Target, ubiquitin-like protein 3: MSSHVPADMINLRLILVSGKTKEFLFSPNDSASDIAKHVYDNWPMDWEEEQVSSPNILRLIYQGRFLHGNVTLGALKLPFGKTTVMHLVARETLPEPNSQGQRNREKTGESNCCVIL

Starting antibody Fv (each chain numbered sequentially; H: marks heavy, L: light, and target residues have no prefix): VH: QVQLQQSGPRLVRPSQTLSLTCAISGDSITTSDVAWSWIRQSPSRGLEWLGRTQYDEEFYNDYAVSVKSRITVNPDTSRNQFTLQLNSVTPEDTALYYCARIGEDDDGDPISGFDYWGQGTLVTVSS VL: QSALTQPASVSGSPGQSITISCTGTSSDFGQYNDVNWYQQHPDKAPKVLLYEDSKRPSGVSSRFSGSKSGNTASLTISGLQAEDQADYHCSSLINPFIWVFGGGTKLTVL

The predicted pose of the binder on its target:
Amino acid sequence: MSSHVPADMINLRLILVSGKTKEFLFSPNDSASDIAKHVYDNWPMDWEEEQVSSPNILRLIYQGRFLHGNVTLGALKLPFGKTTVMHLVARETLPEPNSQGQRNREKTGESNCCVIL
Amino acid sequence: QVQLQQSGPRLVRPSQTLSLTCAISGDSITTSDVAWSWIRQSPSRGLEWLGRTQYDEEFYNDYAVSVKSRITVNPDTSRNQFTLQLNSVTPEDTALYYCARIGEDDDGDPISGFDYWGQGTLVTVSS
Amino acid sequence: QSALTQPASVSGSPGQSITISCTGTSSDFGQYNDVNWYQQHPDKAPKVLLYEDSKRPSGVSSRFSGSKSGNTASLTISGLQAEDQADYHCSSLINPFIWVFGGGTKLTVL
């Protein structure tokens, strides 16, 4: 009796910059924005050090690019019954995101979780 | 068909800035679902990814750790091109430089591979 | 840096099959990292040959096939032809935005 991913669902393994991972089930109709919101609202207990202030700063990365918020998992034709890996990042957590010296670490609210590879 | 045409000087002196341009035709630098990168090749190091730029409402750049303190990739939407700037070059930066697209399969689905490449520009760094 | 390891050279005769390996060092490499393969003739840019371990773009001969098992990806060229003489590179995306390449393999057709 296999207890794998339901036949009509997509299993995402989300990887944080810290290397922590967790799997979530989504439907093909879920967009990148829907996924970010869902994970924000159901933030894993063991990810507390990575907690963000808003779902709006969470981005999904797939195949070496950010996914636009409107892109659905169905549009990516991800396989059912298999695990697909994506990265989940906050804008401030990427080392040299988009530019060197872009946005000083906010002196007032820095998390310091964001400086790795 | 997508074509990437490179331009820029072939000789750069040590400590100066290497600057190369990649002009895109048959696609747009603001196309979603693709990204644009610089890669170099030398006999001693082989192929080496340097950095990328991607448009999603604004441009996002990411760079290889080995060069991130010296590199800038500058997209230019009005000319449909992107540039590489590599500061403070040394003879170890001598290489054949390519621009390339992080592209799509035949069905238009994203892949992590480089599906279109520029023609290459051999840049020599020497006195 | 997690490099991909390829043999420096391989050789074969016309009509033979040859295999080029590409080995990653991460314990998760084989399960979660797609391998892309590029063919590069002298004085030419690399050309994507395979993506997602084994998928061929249109226009690439079915003589080229790929597989991955454990931490090793393999490119197999069957029915070797003189025009297959080239350099072959494997590549993988090992982090959200970090691409690594193997050292390259020079294939000589004898």

All structures and effects on binding were computed, and none was tested experimentally.

## Trial 1

H:V34→W in CDR-H1 and H:F59→S in CDR-H2 were predicted to diminish binding relative to the starting design, which remained the template (the best design so far). The tryptophan packed against R65, which valine had only grazed, while H:59 made no stable contact either way. The added bulk may have caused the accompanying shift in pose.

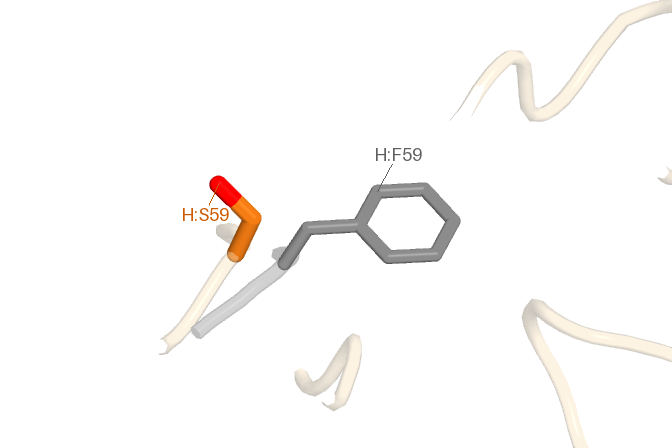
H:F59→S, old side chain gray and new orange, with no target residue (blue in close-ups) near enough to draw. These views use one predicted model apiece and draw its polar contacts as dashes; the text counts only contacts that most of the models share.

## Trial 2

With H:D33→G in CDR-H1 and H:I102→T in CDR-H3, predicted affinity fell sharply. H:D33 had made a backbone hydrogen bond to R65, and H:I102 had lightly touched Q63 and R65. The variant could not be placed reliably, perhaps owing to greater loop flexibility or lost hydrophobic bulk.

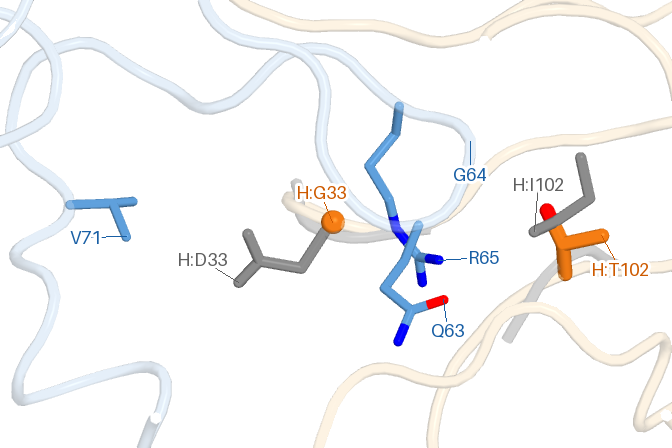
H:D33→G and H:I102→T overlaid on the template pose, with Q63, G64 and R65.

## Trial 3

The CDR-H3 pair H:D107→Y and H:D109→E was far inferior by the score. H:D109 had formed a salt bridge with K77, which H:D107 had brushed. Removing a negative charge near this lysine may have hurt, but no dependable pose emerged to show it.

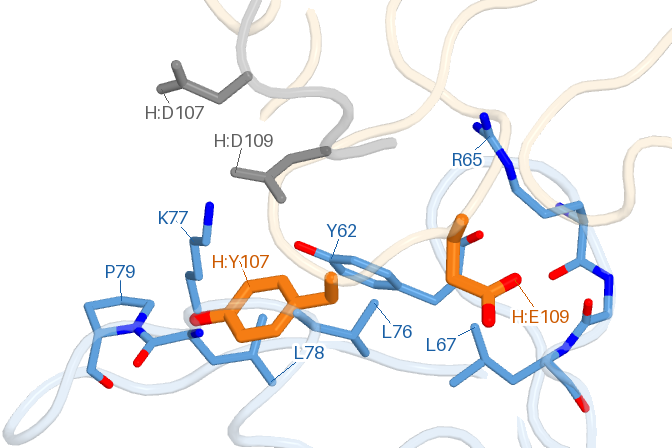
H:D107→Y and H:D109→E overlaid on the template pose, near L76 and K77.

## Trial 4

H:I102→L alone lowered predicted affinity. Leucine replaced marginal contacts with packing against G64 and R65 and a backbone hydrogen bond to R65. However, the pose moved and H:P110 lost its packing against Q63, which may have outweighed the gain in this template.

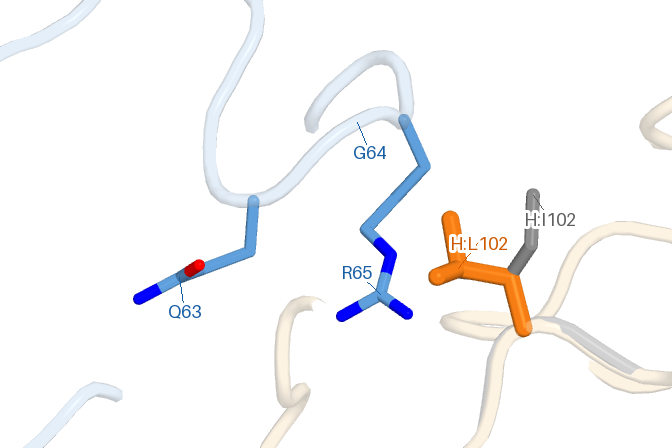
H:I102→L beside Q63, G64 and R65, with the template overlaid on the new pose.

## Trial 5

In CDR-L3, L:P96→F and L:F97→E were predicted to diminish binding greatly. The proline had rested on I61 and H87, and the phenylalanine on I61, G64, R65 and F66. The new pose was uncertain. This largely hydrophobic patch probably suited a carboxylate poorly, although losing proline's rigidity could also have mattered.

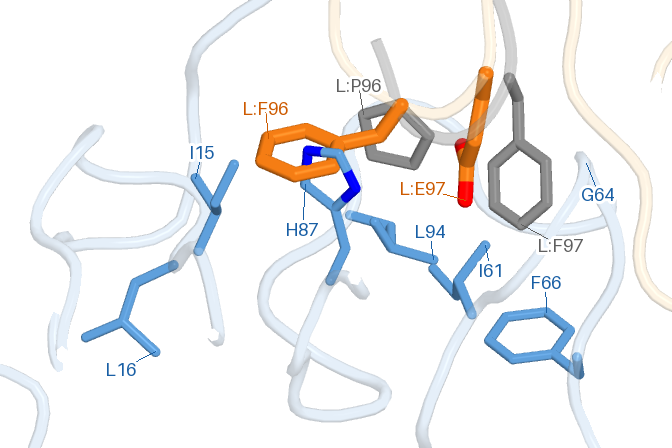
L:P96→F and L:F97→E overlaid on the template pose, with I61, G64, F66 and H87.

## Trial 6

Combining H:S112→V in CDR-H3 with L:N95→L in CDR-L3 caused a steep fall in predicted affinity. The serine had packed against Q63 and made a backbone hydrogen bond to it, while the asparagine had skimmed H87. Both polar side chains became hydrophobic, but without a trustworthy pose the cause remained unresolved.

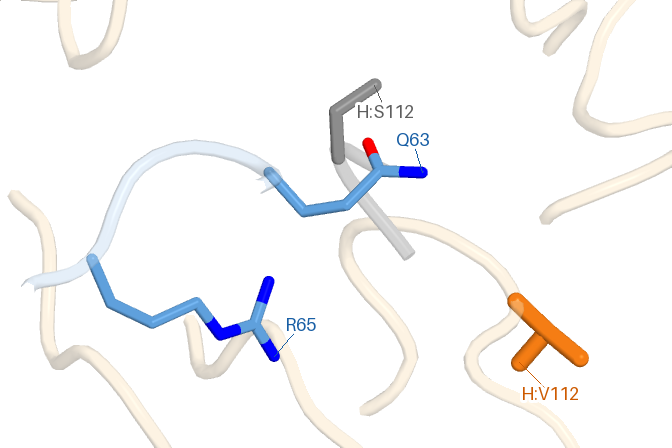
H:S112→V overlaid on the template pose, near Q63 and R65.

## Trial 7

H:F59→H with H:S112→Q was inferior by the score. H:59 still had no stable partner, and the longer glutamine lost serine's contacts with Q63. In the altered pose, H:D33 bonded to the H68 backbone, and H:A35 and H:I102 met R65. These gains apparently did not offset the losses, which included the H:D56 contacts with H68 and the H:G103 backbone bond to R65.

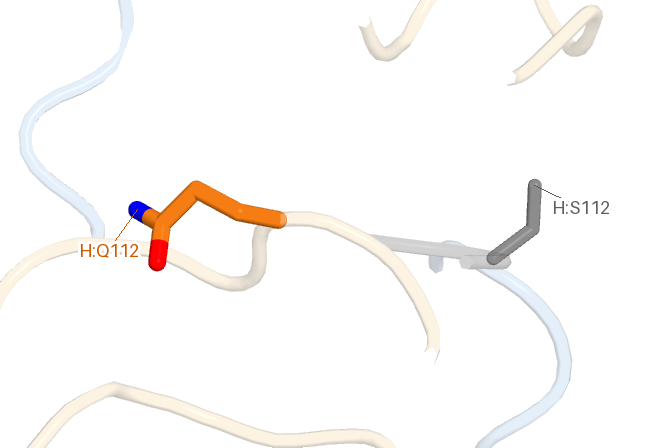
H:S112→Q, with the template overlaid on the new pose and no target residue close enough to draw.

## Trial 8

Predicted affinity fell steeply with H:Q54→E in CDR-H2. Glutamine had packed against R65 and F66 and hydrogen-bonded to the F66 backbone. Glutamate kept only the R65 packing, plausibly because it lacks the amide's hydrogen-bond donor. The Fv shifted, gaining contacts with G64 and R105 but separating H:D56 from H68 and H:P110 from L76.

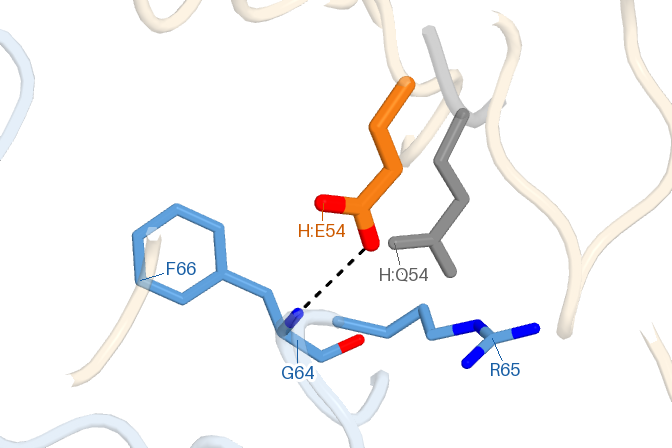
H:Q54→E with G64, R65 and F66.

## Trial 9

H:Y60→L in CDR-H2 and H:G103→A in CDR-H3 were together far inferior by the score. The tyrosine had lain against F66 and R91 and hydrogen-bonded to R91, and the glycine had made a backbone bond to R65. No reliable complex was obtained. Leucine lacks the ring and hydroxyl, and alanine may have crowded the loop, so either could have been responsible.

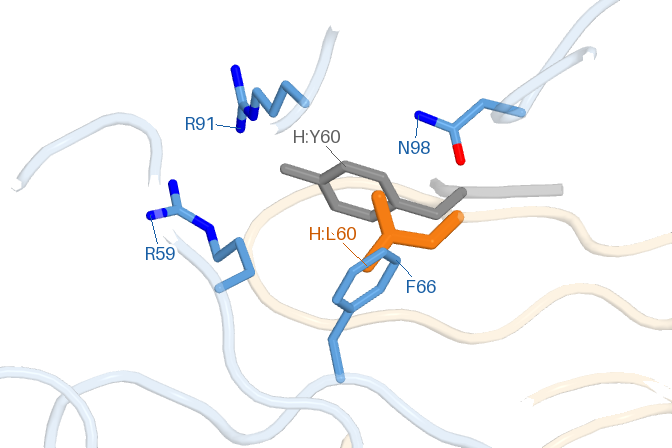
H:Y60→L overlaid on the template pose, with R59, F66 and R91.

## Trial 10

H:D109→E alone was predicted to boost binding, and this variant became the template. As the pose adjusted, glutamate packed against both L76 and K77, although aspartate's salt bridge to K77 was absent from this model. The extra methylene probably supplied useful reach. The result also implicated H:D107→Y in the decline in trial 3.

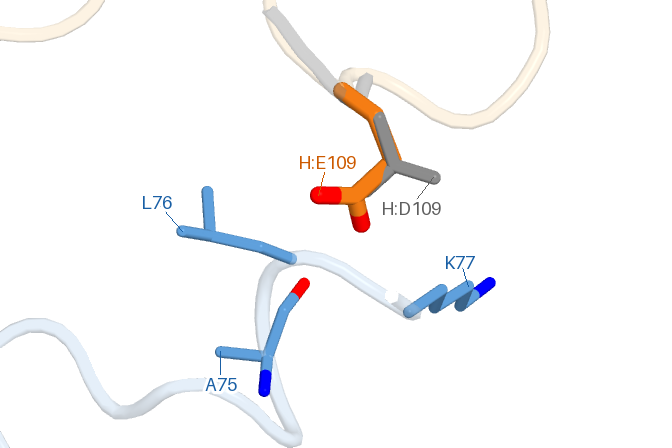
H:D109→E beside A75, L76 and K77, with the previous template overlaid on the new pose.

## Trial 11

Adding H:S32→F in CDR-H1 and L:W99→N in CDR-L3 greatly lowered predicted affinity. Phenylalanine packed against H68, which serine had scarcely reached, but asparagine lost tryptophan's contact with G64. The pose changed, removing the packing of H:D56 against H68 and L:F97 against R65. A broad ring may be needed to cover G64, though the mutations were not separated.

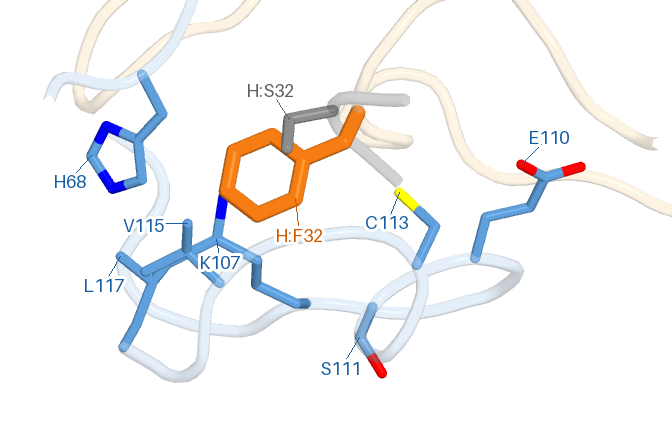
H:S32→F with nearby target residues, including H68 and C113.

## Trial 12

With L:E52→K in CDR-L2 and L:N95→G in CDR-L3, predicted affinity rose, and both mutations entered the template. Lysine gave up a faint contact with Q63, while glycine, like asparagine, only grazed H87. In the shifted pose, L:Y32 gained packing against T83 and L:F97 lost it against R65. These contacts did not clearly explain the improvement.

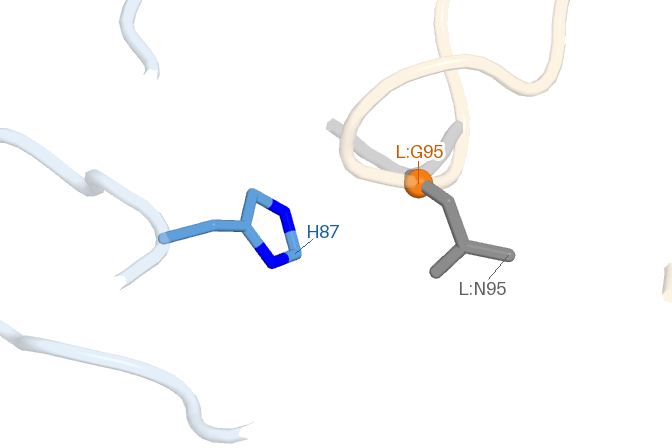
L:N95→G near H87, with the previous template overlaid on the new pose.

## Trial 13

H:G103→K with L:Y32→R in CDR-L1 was predicted to diminish binding severely. The glycine had made its backbone bond to R65, and the tyrosine had hydrogen-bonded to R13 and covered T83 and V85. Both mutations put positive charge near a target arginine, suggesting repulsion, although the variant's placement was uncertain.

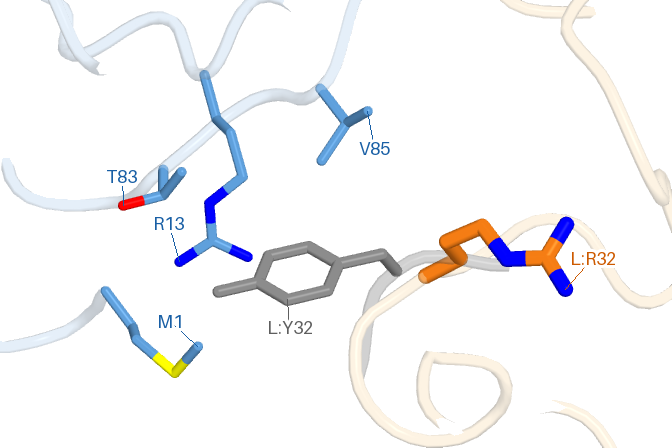
L:Y32→R overlaid on the template pose, with R13, T83 and V85.

## Trial 14

H:D33→S with H:I102→L was superior by the score, and both were retained. Serine made a backbone hydrogen bond to R65, which H:D33 had hardly touched in this template. Leucine kept isoleucine's backbone bond to R65 and added packing against G64 and R65, while a change in pose brought H:E57 against H68. Since the same leucine was unfavorable in trial 4, its effect may have depended on H:S33 or the intervening mutations, or serine may have supplied the gain.

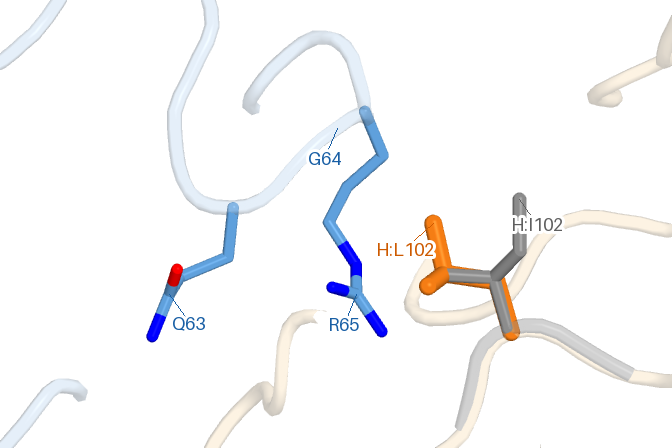
H:I102→L with Q63, G64 and R65, the previous template overlaid on the new pose.

## Final design and target preferences

The best design carried H:D33→S, H:I102→L, H:D109→E, L:E52→K and L:N95→G. It was far superior to the start by the score, and its interface was modeled with confidence.

Final sequence: VH: QVQLQQSGPRLVRPSQTLSLTCAISGDSITTSSVAWSWIRQSPSRGLEWLGRTQYDEEFYNDYAVSVKSRITVNPDTSRNQFTLQLNSVTPEDTALYYCARLGEDDDGEPISGFDYWGQGTLVTVSS VL: QSALTQPASVSGSPGQSITISCTGTSSDFGQYNDVNWYQQHPDKAPKVLLYKDSKRPSGVSSRFSGSKSGNTASLTISGLQAEDQADYHCSSLIGPFIWVFGGGTKLTVL

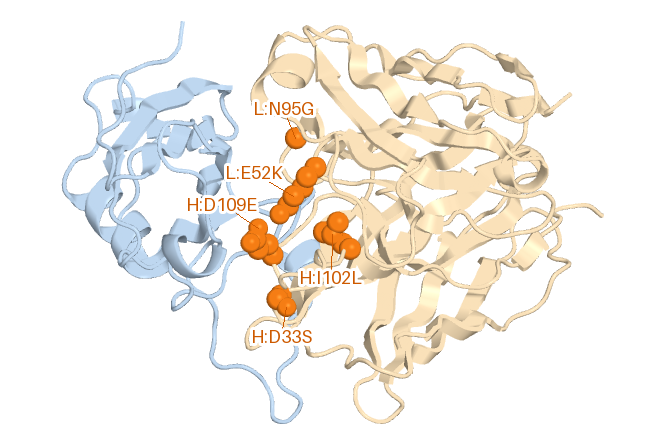
The final complex, with the target pale blue, the binder pale orange and the mutated side chains as orange spheres.

The predictions favored a binder that surrounded the target loop from Y62 to H68. R65 was held by backbone hydrogen bonds involving H:S33, H:L102, H:G103 and H:I111, with H:P110 packed alongside. The neutral amide of H:Q54 bonded to the F66 backbone. Ring side chains covered the neighboring surface: H:Y60 on F66 and R91, L:P96 and L:F97 around I61, L:W99 on G64, and L:Y32 on R13, T83 and V85. Acidic residues suited the flanks, where the final model showed salt bridges from H:D56 to R59 and from the longer H:E109 to K77.

The predictions most clearly disfavored a carboxylate at H:54 and, alongside H:E109, tyrosine at H:107. On the less certain evidence of paired mutations, they also argued against replacing the interface rings, enlarging H:G103 or H:S112, and placing positive charge near R13 or R65.